Engineer: What surface of the target does this binder cover?

Analyst: A helical stretch and neighbouring loops on a class I cytochrome c from Betaproteobacteria, with both polar and hydrophobic side chains.

Engineer: The target sequence is: MTLVRPALMGLFAAACLTTGAAQAADGLTVYNQNCAMCHVPGLANAPKFGDKEAWTPRVKTGRDALLQAAIKGKGAMPPKGGNPKLSDDEIGAALDHMLVAVK

The starting minibinder, 83 residues long, is: SAELERQLREIYEAQLFFIRQAFQGDEERIRRVFREFREVYEELLREFRRRARGLSREEAERILVEIVFELARRNRELQERNN

Modelled complex:
Amino acid sequence: MTLVRPALMGLFAAACLTTGAAQAADGLTVYNQNCAMCHVPGLANAPKFGDKEAWTPRVKTGRDALLQAAIKGKGAMPPKGGNPKLSDDEIGAALDHMLVAVK
Amino acid sequence: SAELERQLREIYEAQLFFIRQAFQGDEERIRRVFREFREVYEELLREFRRRARGLSREEAERILVEIVFELARRNRELQERNN
Repeated sequence: MTLVRPALMGLFAAACLTTGAAQAADGLTVYNQNCAMCHVPGLANAPKFGDKEAWTPRVKTGRDALLQAAIKGKGAMPPKGGNPKLSDDEIGAALDHMLVAVK
Repeated sequence: SAELERQLREIYEAQLFFIRQAFQGDEERIRRVFREFREVYEELLREFRRRARGLSREEAERILVEIVFELARRNRELQERNN
């Protein structure tokens, strides 16, 4: 009788190719695509990218508070910058990109 | 108002910069996407003017936020179609 069991193991290897690499959280790319449209011009009183004076009171609230505001939305800033596909890690990377600019 | 329209234009111009970065080295694709995105911008500018007519600054700003997110969504779609 034929050996049928090995064929099933071969198909398992193909399934591993579909696990899709987790997109590395690239803060610059996420920021440019999702956050810059408001944070570059300062739309709706968004603190402008690189504006240390505007960012100072926000930085004082702490990174965790800023991250939650970005995830949940705050005022005119919608949850996740208006892109519900963003993971929390991607939002965090974009936030860190903005925070580095105002060190 | 004129200030809010200027902000929309600035956002549009920033989006053009990101399109150029996304397709760096492919000038034909960049020009094609720029043409399509300019049409999107002009459509959304007309929509903003229509919806914001007669509204307070605060009400018009809320509409502008909706327009800006639609502009960004359309930009992502254009980049995906031309990738």

Analyst: Every structure and effect on binding here comes from computation, not experiment.

Engineer: Predict what Q7Y in the binder does to target engagement.

Analyst: Probably stronger engagement. In binder helix 1, Gln7 only grazes target Leu43. Tyr7 lies against target Met37 and Pro41 and hydrogen-bonds to the Met37 backbone, so its longer reach plausibly helps. The swap is carried forward.

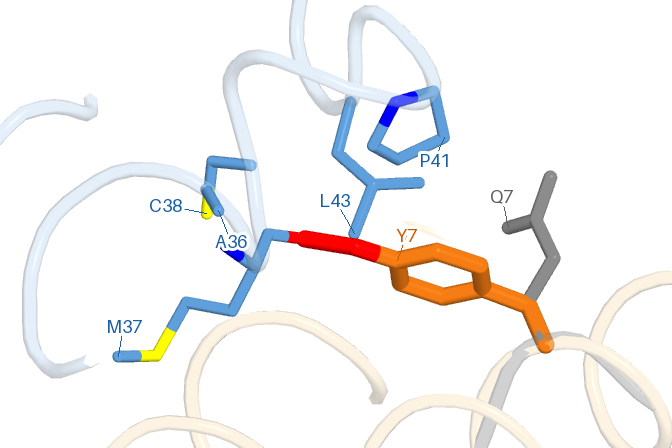
Q7Y near target Met37, Pro41 and Leu43, with the old binder laid onto the new pose, the old side chain gray, the new orange and target residues blue. In every panel, a dashed line is a polar contact in that particular model; the discussion ignores those that don't recur across predictions.

Engineer: How would binding shift with E61V and F69Y?

Analyst: It would likely weaken. In binder helix 3, Glu61 touches target Leu43 and hydrogen-bonds to the Ala44 backbone, while Phe69 nestles against target Met37, Cys38, Pro78, Gly81 and Gly82. Valine's side chain cannot make that bond, and tyrosine adds a hydroxyl to accommodate, but the variant has no reliable placement to show which matters. Neither stays.

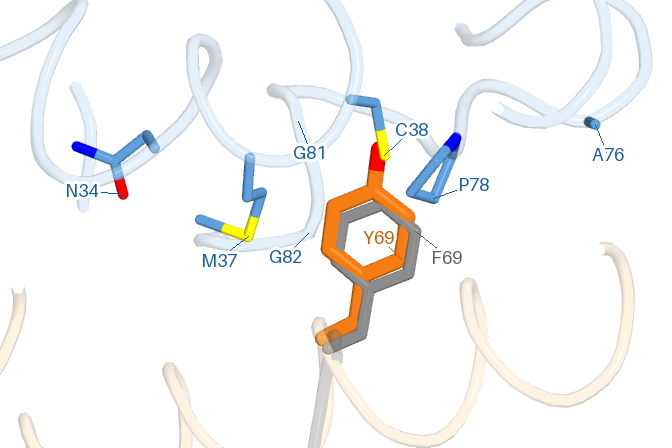
F69Y near target Met37, Cys38 and Pro78.

Engineer: Is F18A an upgrade or a downgrade?

Analyst: A predicted downgrade, so it is set aside. Phe18, in binder helix 1, rests on target Asn32 and Gln33. Removing the ring may cost contact area, though the variant's pose is uncertain.

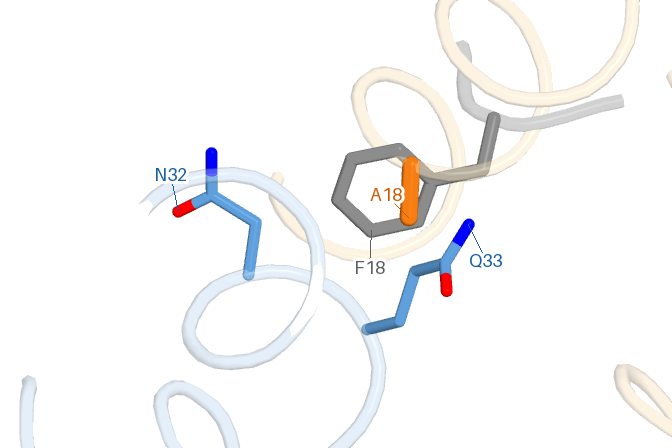
F18A beside target Asn32 and Gln33.

Engineer: Would you expect E80Y to help?

Analyst: No, I expect it to hinder engagement. Glu80, in binder helix 3, forms a salt bridge with target Lys85 that neutral tyrosine cannot replace. That may be the cause, but no dependable pose confirms it. Glu80 stays.

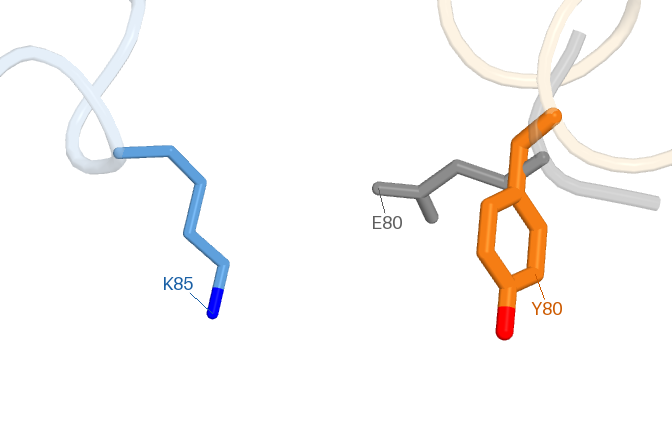
E80Y beside target Lys85.

Engineer: Predict the consequence of I11S and F18A together.

Analyst: Probably much stronger engagement, and both join the best design so far. Binder Ile11 leans on target Met37; Ser11 keeps that contact and hydrogen-bonds to its backbone. Ala18 still meets target Asn32 and Gln33. Binder Ala14 gains target Ala36 and Val40, and binder Gln15 gains Met37, while Glu61 loses target Leu43 and Phe69 loses target Met37 and Gly81. Two smaller side chains may let helix 1 settle closer. Since F18A alone fares worse, the gain needs Ser11, by itself or in partnership.

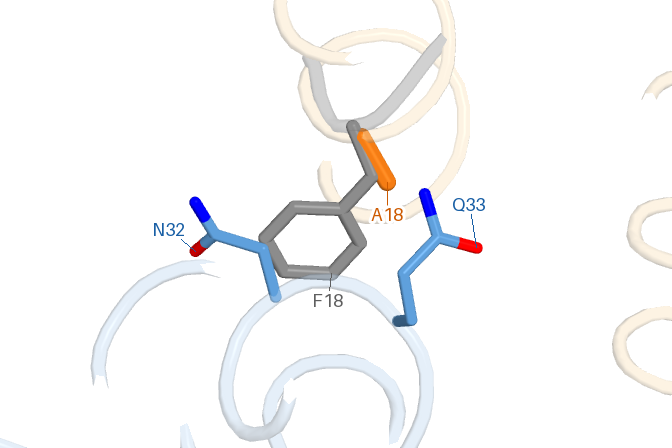
F18A beside target Asn32 and Gln33, with the old binder laid onto the new pose.

Engineer: How would binding shift if that design took on E61Y?

Analyst: It would likely weaken, so Glu61 stays. The glutamate touches target Ala44; tyrosine adds target Leu43 and a hydrogen bond to the Ala44 backbone, while binder Val65 loses Leu43. These contacts don't readily explain the decline.

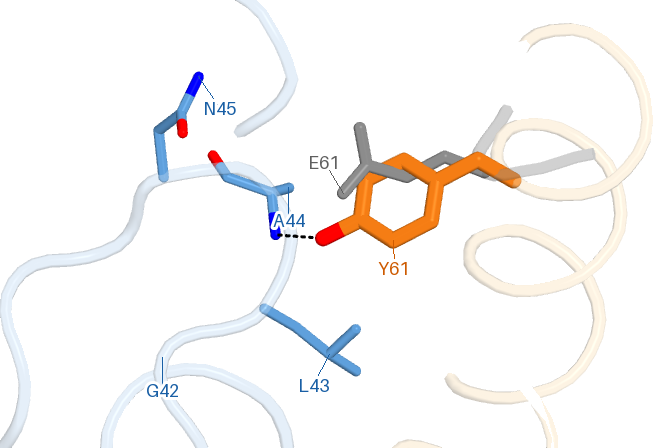
E61Y near target Leu43 and Ala44.

Engineer: Is A18S with F69W an upgrade or a downgrade?

Analyst: A predicted downgrade, and neither is kept. Binder Ser18 gains a backbone hydrogen bond with target Gln33 but leaves Asn32. Binder Trp69 keeps target Pro78 and trades Gly82 for Met37, Cys38 and Gly81. The larger ring may fit less comfortably, but this trial cannot separate the swaps.

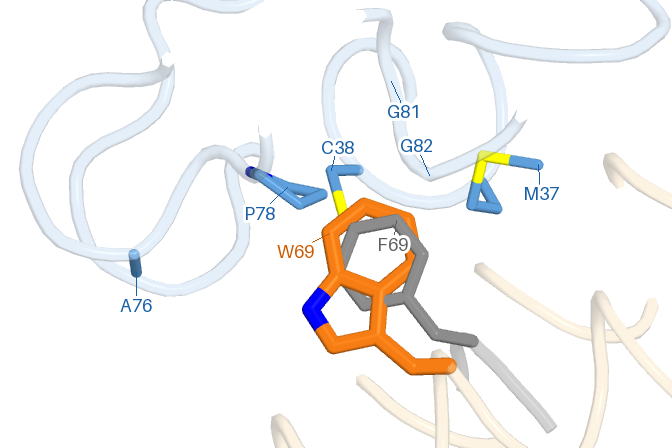
F69W near target Met37, Cys38, Pro78 and Gly81.

Engineer: Would you expect A18N and Q21W to help?

Analyst: No, they are predicted to hinder engagement badly. Binder Asn18 keeps alanine's partners. In helix 1, Gln21 hydrogen-bonds to target Asn32, whereas Trp21 lies against target Leu28. Binder Gln79 also loses its bond to target Gln33. Added bulk may disturb the helix's seating, and both swaps are dropped.

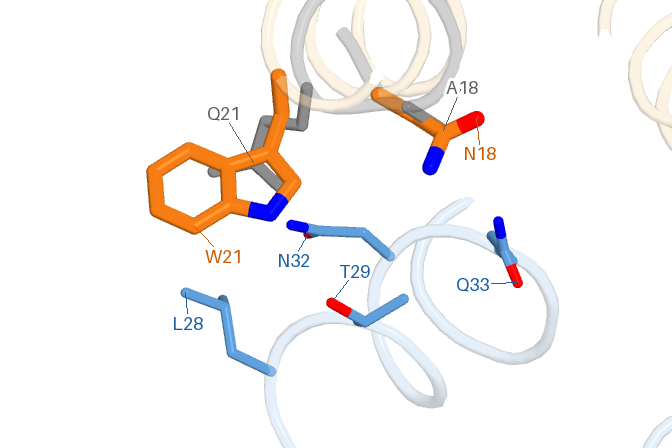
Q21W and A18N near target Leu28, Asn32 and Gln33.

Engineer: What do you predict for Q15V with A18Q?

Analyst: Probably much weaker engagement, so neither stays. Val15, like Gln15, touches target Met37, but Gln18 retains only target Asn32. Binder Ala14 loses target Ala36, and binder Phe17 and Gln21 lose their contact and hydrogen bond, respectively, with Asn32. Losses spread along helix 1 suggest that it shifts.

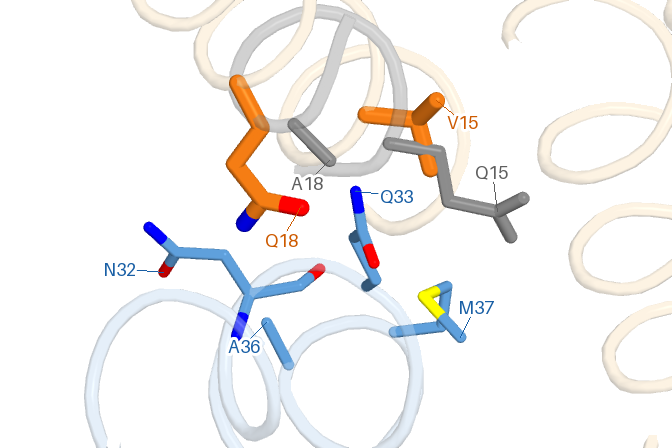
A18Q and Q15V near target Asn32, Gln33, Ala36 and Met37.

Engineer: How would binding shift with R76T?

Analyst: It would probably not shift. Arg76, in binder helix 3, rests against target Asn83; threonine finds no lasting partner, while binder Gln21 picks up target Thr29. The arginine's contact seems dispensable, but with no gain, Arg76 stays.

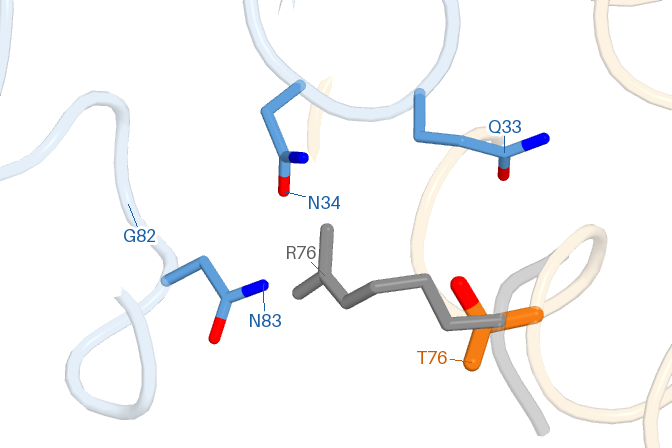
R76T near target Gly82 and Asn83.

Engineer: Is Q21E an upgrade or a downgrade?

Analyst: Neither; a predicted sideways move, and it isn't adopted. Binder Glu21 loses the hydrogen bond to target Asn32 and only skims that residue and Leu28. The bond apparently contributes little, perhaps because water competes for it.

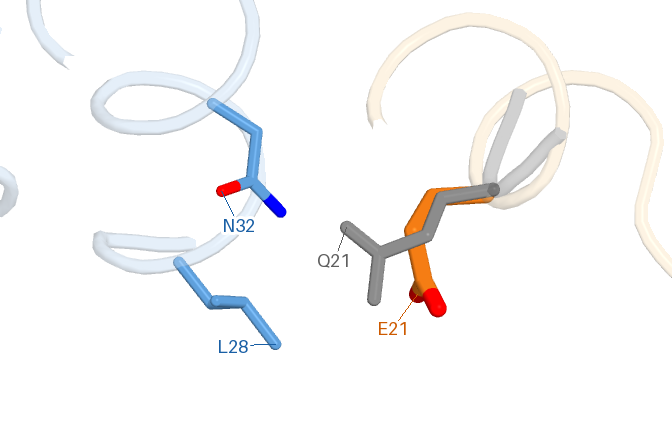
Q21E beside target Leu28 and Asn32.

Engineer: Would you expect E61N to help?

Analyst: No, modelled engagement seems unaffected, and Glu61 remains. The shorter asparagine hardly reaches target Ala44, and binder Val65 loses target Leu43. E61Y loses that Val65 contact too, so its loss alone is unlikely to explain the tyrosine result.

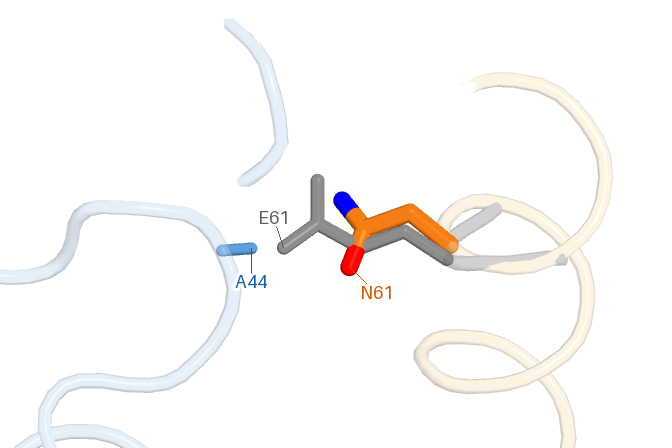
E61N beside target Ala44.

Engineer: Predict the consequence of Q79L.

Analyst: Probably no change in engagement, so Gln79 stays. This helix 3 swap replaces a hydrogen bond to target Gln33 with simple packing. Binder Gln21 and Ala72 gain target Thr29 and Met37 respectively, while binder Phe17 loses target Asn32. The changes may cancel.

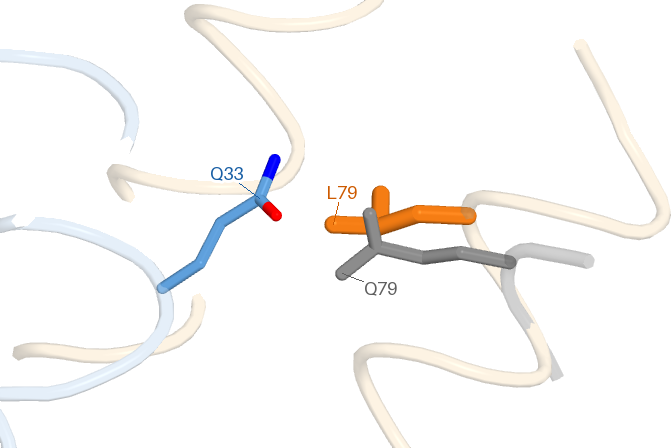
Q79L beside target Gln33.

Engineer: How would binding shift with S11N and Q21Y?

Analyst: It would likely weaken sharply, and both are dropped. Binder Ser11 and Gln21 hydrogen-bond to the target's Met37 backbone and Asn32 respectively; the variant cannot be placed with confidence. Both replacements are larger and might obstruct a close approach.

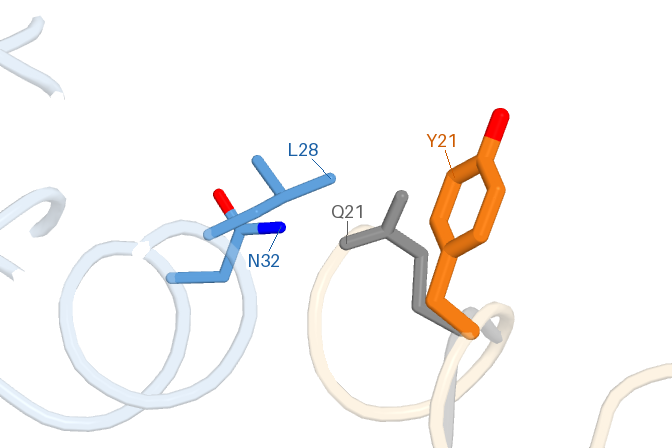
Q21Y near target Leu28 and Asn32, with the variant laid onto the earlier design's pose.

Engineer: Is Y7Q with A22R an upgrade or a downgrade?

Analyst: A predicted upgrade, and both enter the best design so far. Binder Gln7 touches target Pro41 and Leu43, as Tyr7 does by now. In helix 1, Arg22 only brushes target Gln33, like Ala22. Binder Gln21 adds packing against target Asn32, but the contacts explain little, and neither swap can take sole credit.

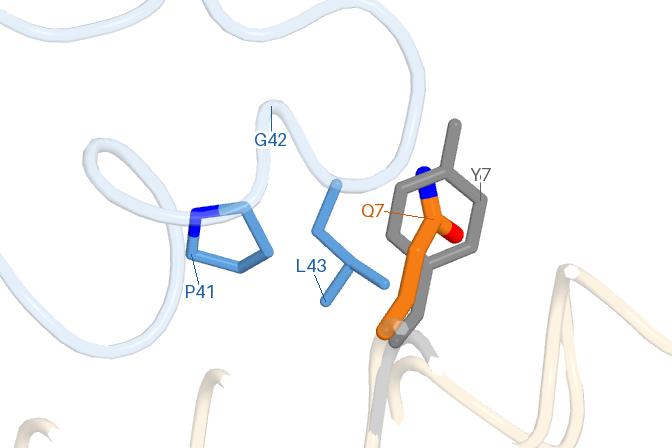
Y7Q near target Pro41, Gly42 and Leu43.

Engineer: Would you expect Q7F and Q21S to help?

Analyst: No, I expect them to hinder engagement, so neither stays. Binder Phe7 keeps target Pro41 and Leu43, while the short Ser21 loses its bond and packing with target Asn32, scarcely reaching it or Thr29. Given Q21E, the lost bond alone seems insufficient; the packing or the new ring may matter.

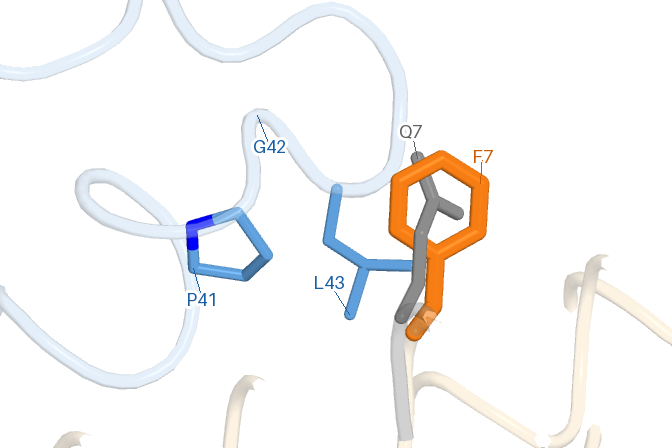
Q7F near target Pro41, Gly42 and Leu43.

Engineer: What do you predict for E10L with L64F?

Analyst: Probably much weaker engagement, and both are rejected. In helix 1, Leu10 presses on target Pro41, which Glu10 only grazes. In helix 3, Phe64 meets target Leu43, as Leu64 does. But binder Gln7, Gln21 and Glu61 lose packing against target Pro41, Asn32 and Ala44 respectively. Bulk at this loop may pry other contacts apart.

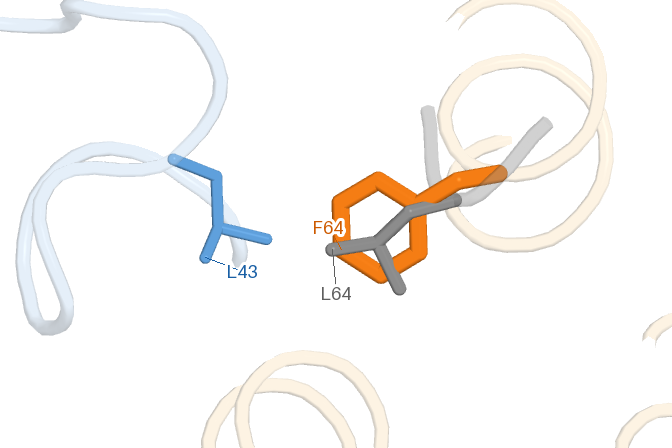
L64F beside target Leu43.

Engineer: Which design comes out best overall?

Analyst: The one carrying I11S, F18A and A22R, with position 7 back at glutamine. It is predicted to bind far better than the start, with a confidently modelled interface: SAELERQLRESYEAQLFAIRQRFQGDEERIRRVFREFREVYEELLREFRRRARGLSREEAERILVEIVFELARRNRELQERNN

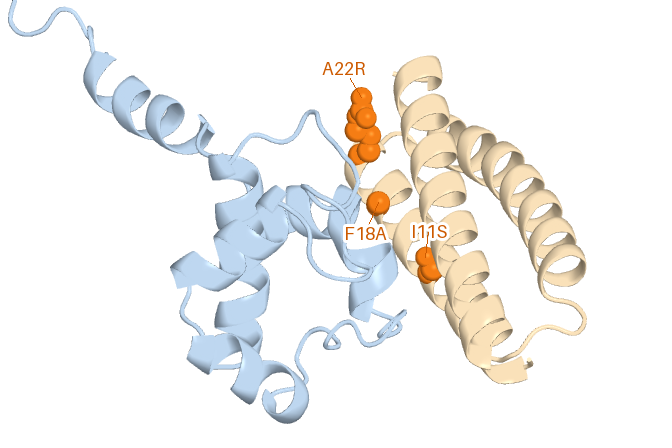
The whole final complex, target pale blue and binder pale orange, with side chains that differ from the start as orange spheres.

Engineer: What does this target want from a binder?

Analyst: The predictions favor small side chains along helix 1: Ser11 bonding to the target's Met37 backbone, Ala14 against target Ala36 and Val40, and Ala18, alongside the serine swap, against target Gln33. Helix 3 supplies hydrophobic cover, with Leu64, Val65 and Val68 on target Leu43, and Phe69 on target Cys38 and Pro78. They also favor binder Gln7 paired with Arg22, and glutamate over tyrosine at 61 and 80.

Individual contacts from binder positions 21, 61, 76 and 79 look negotiable. The predictions argue against enlarging binder residues 11, 18, 64 and 69 or putting an aromatic ring at 21, though each of those warnings rests on paired swaps.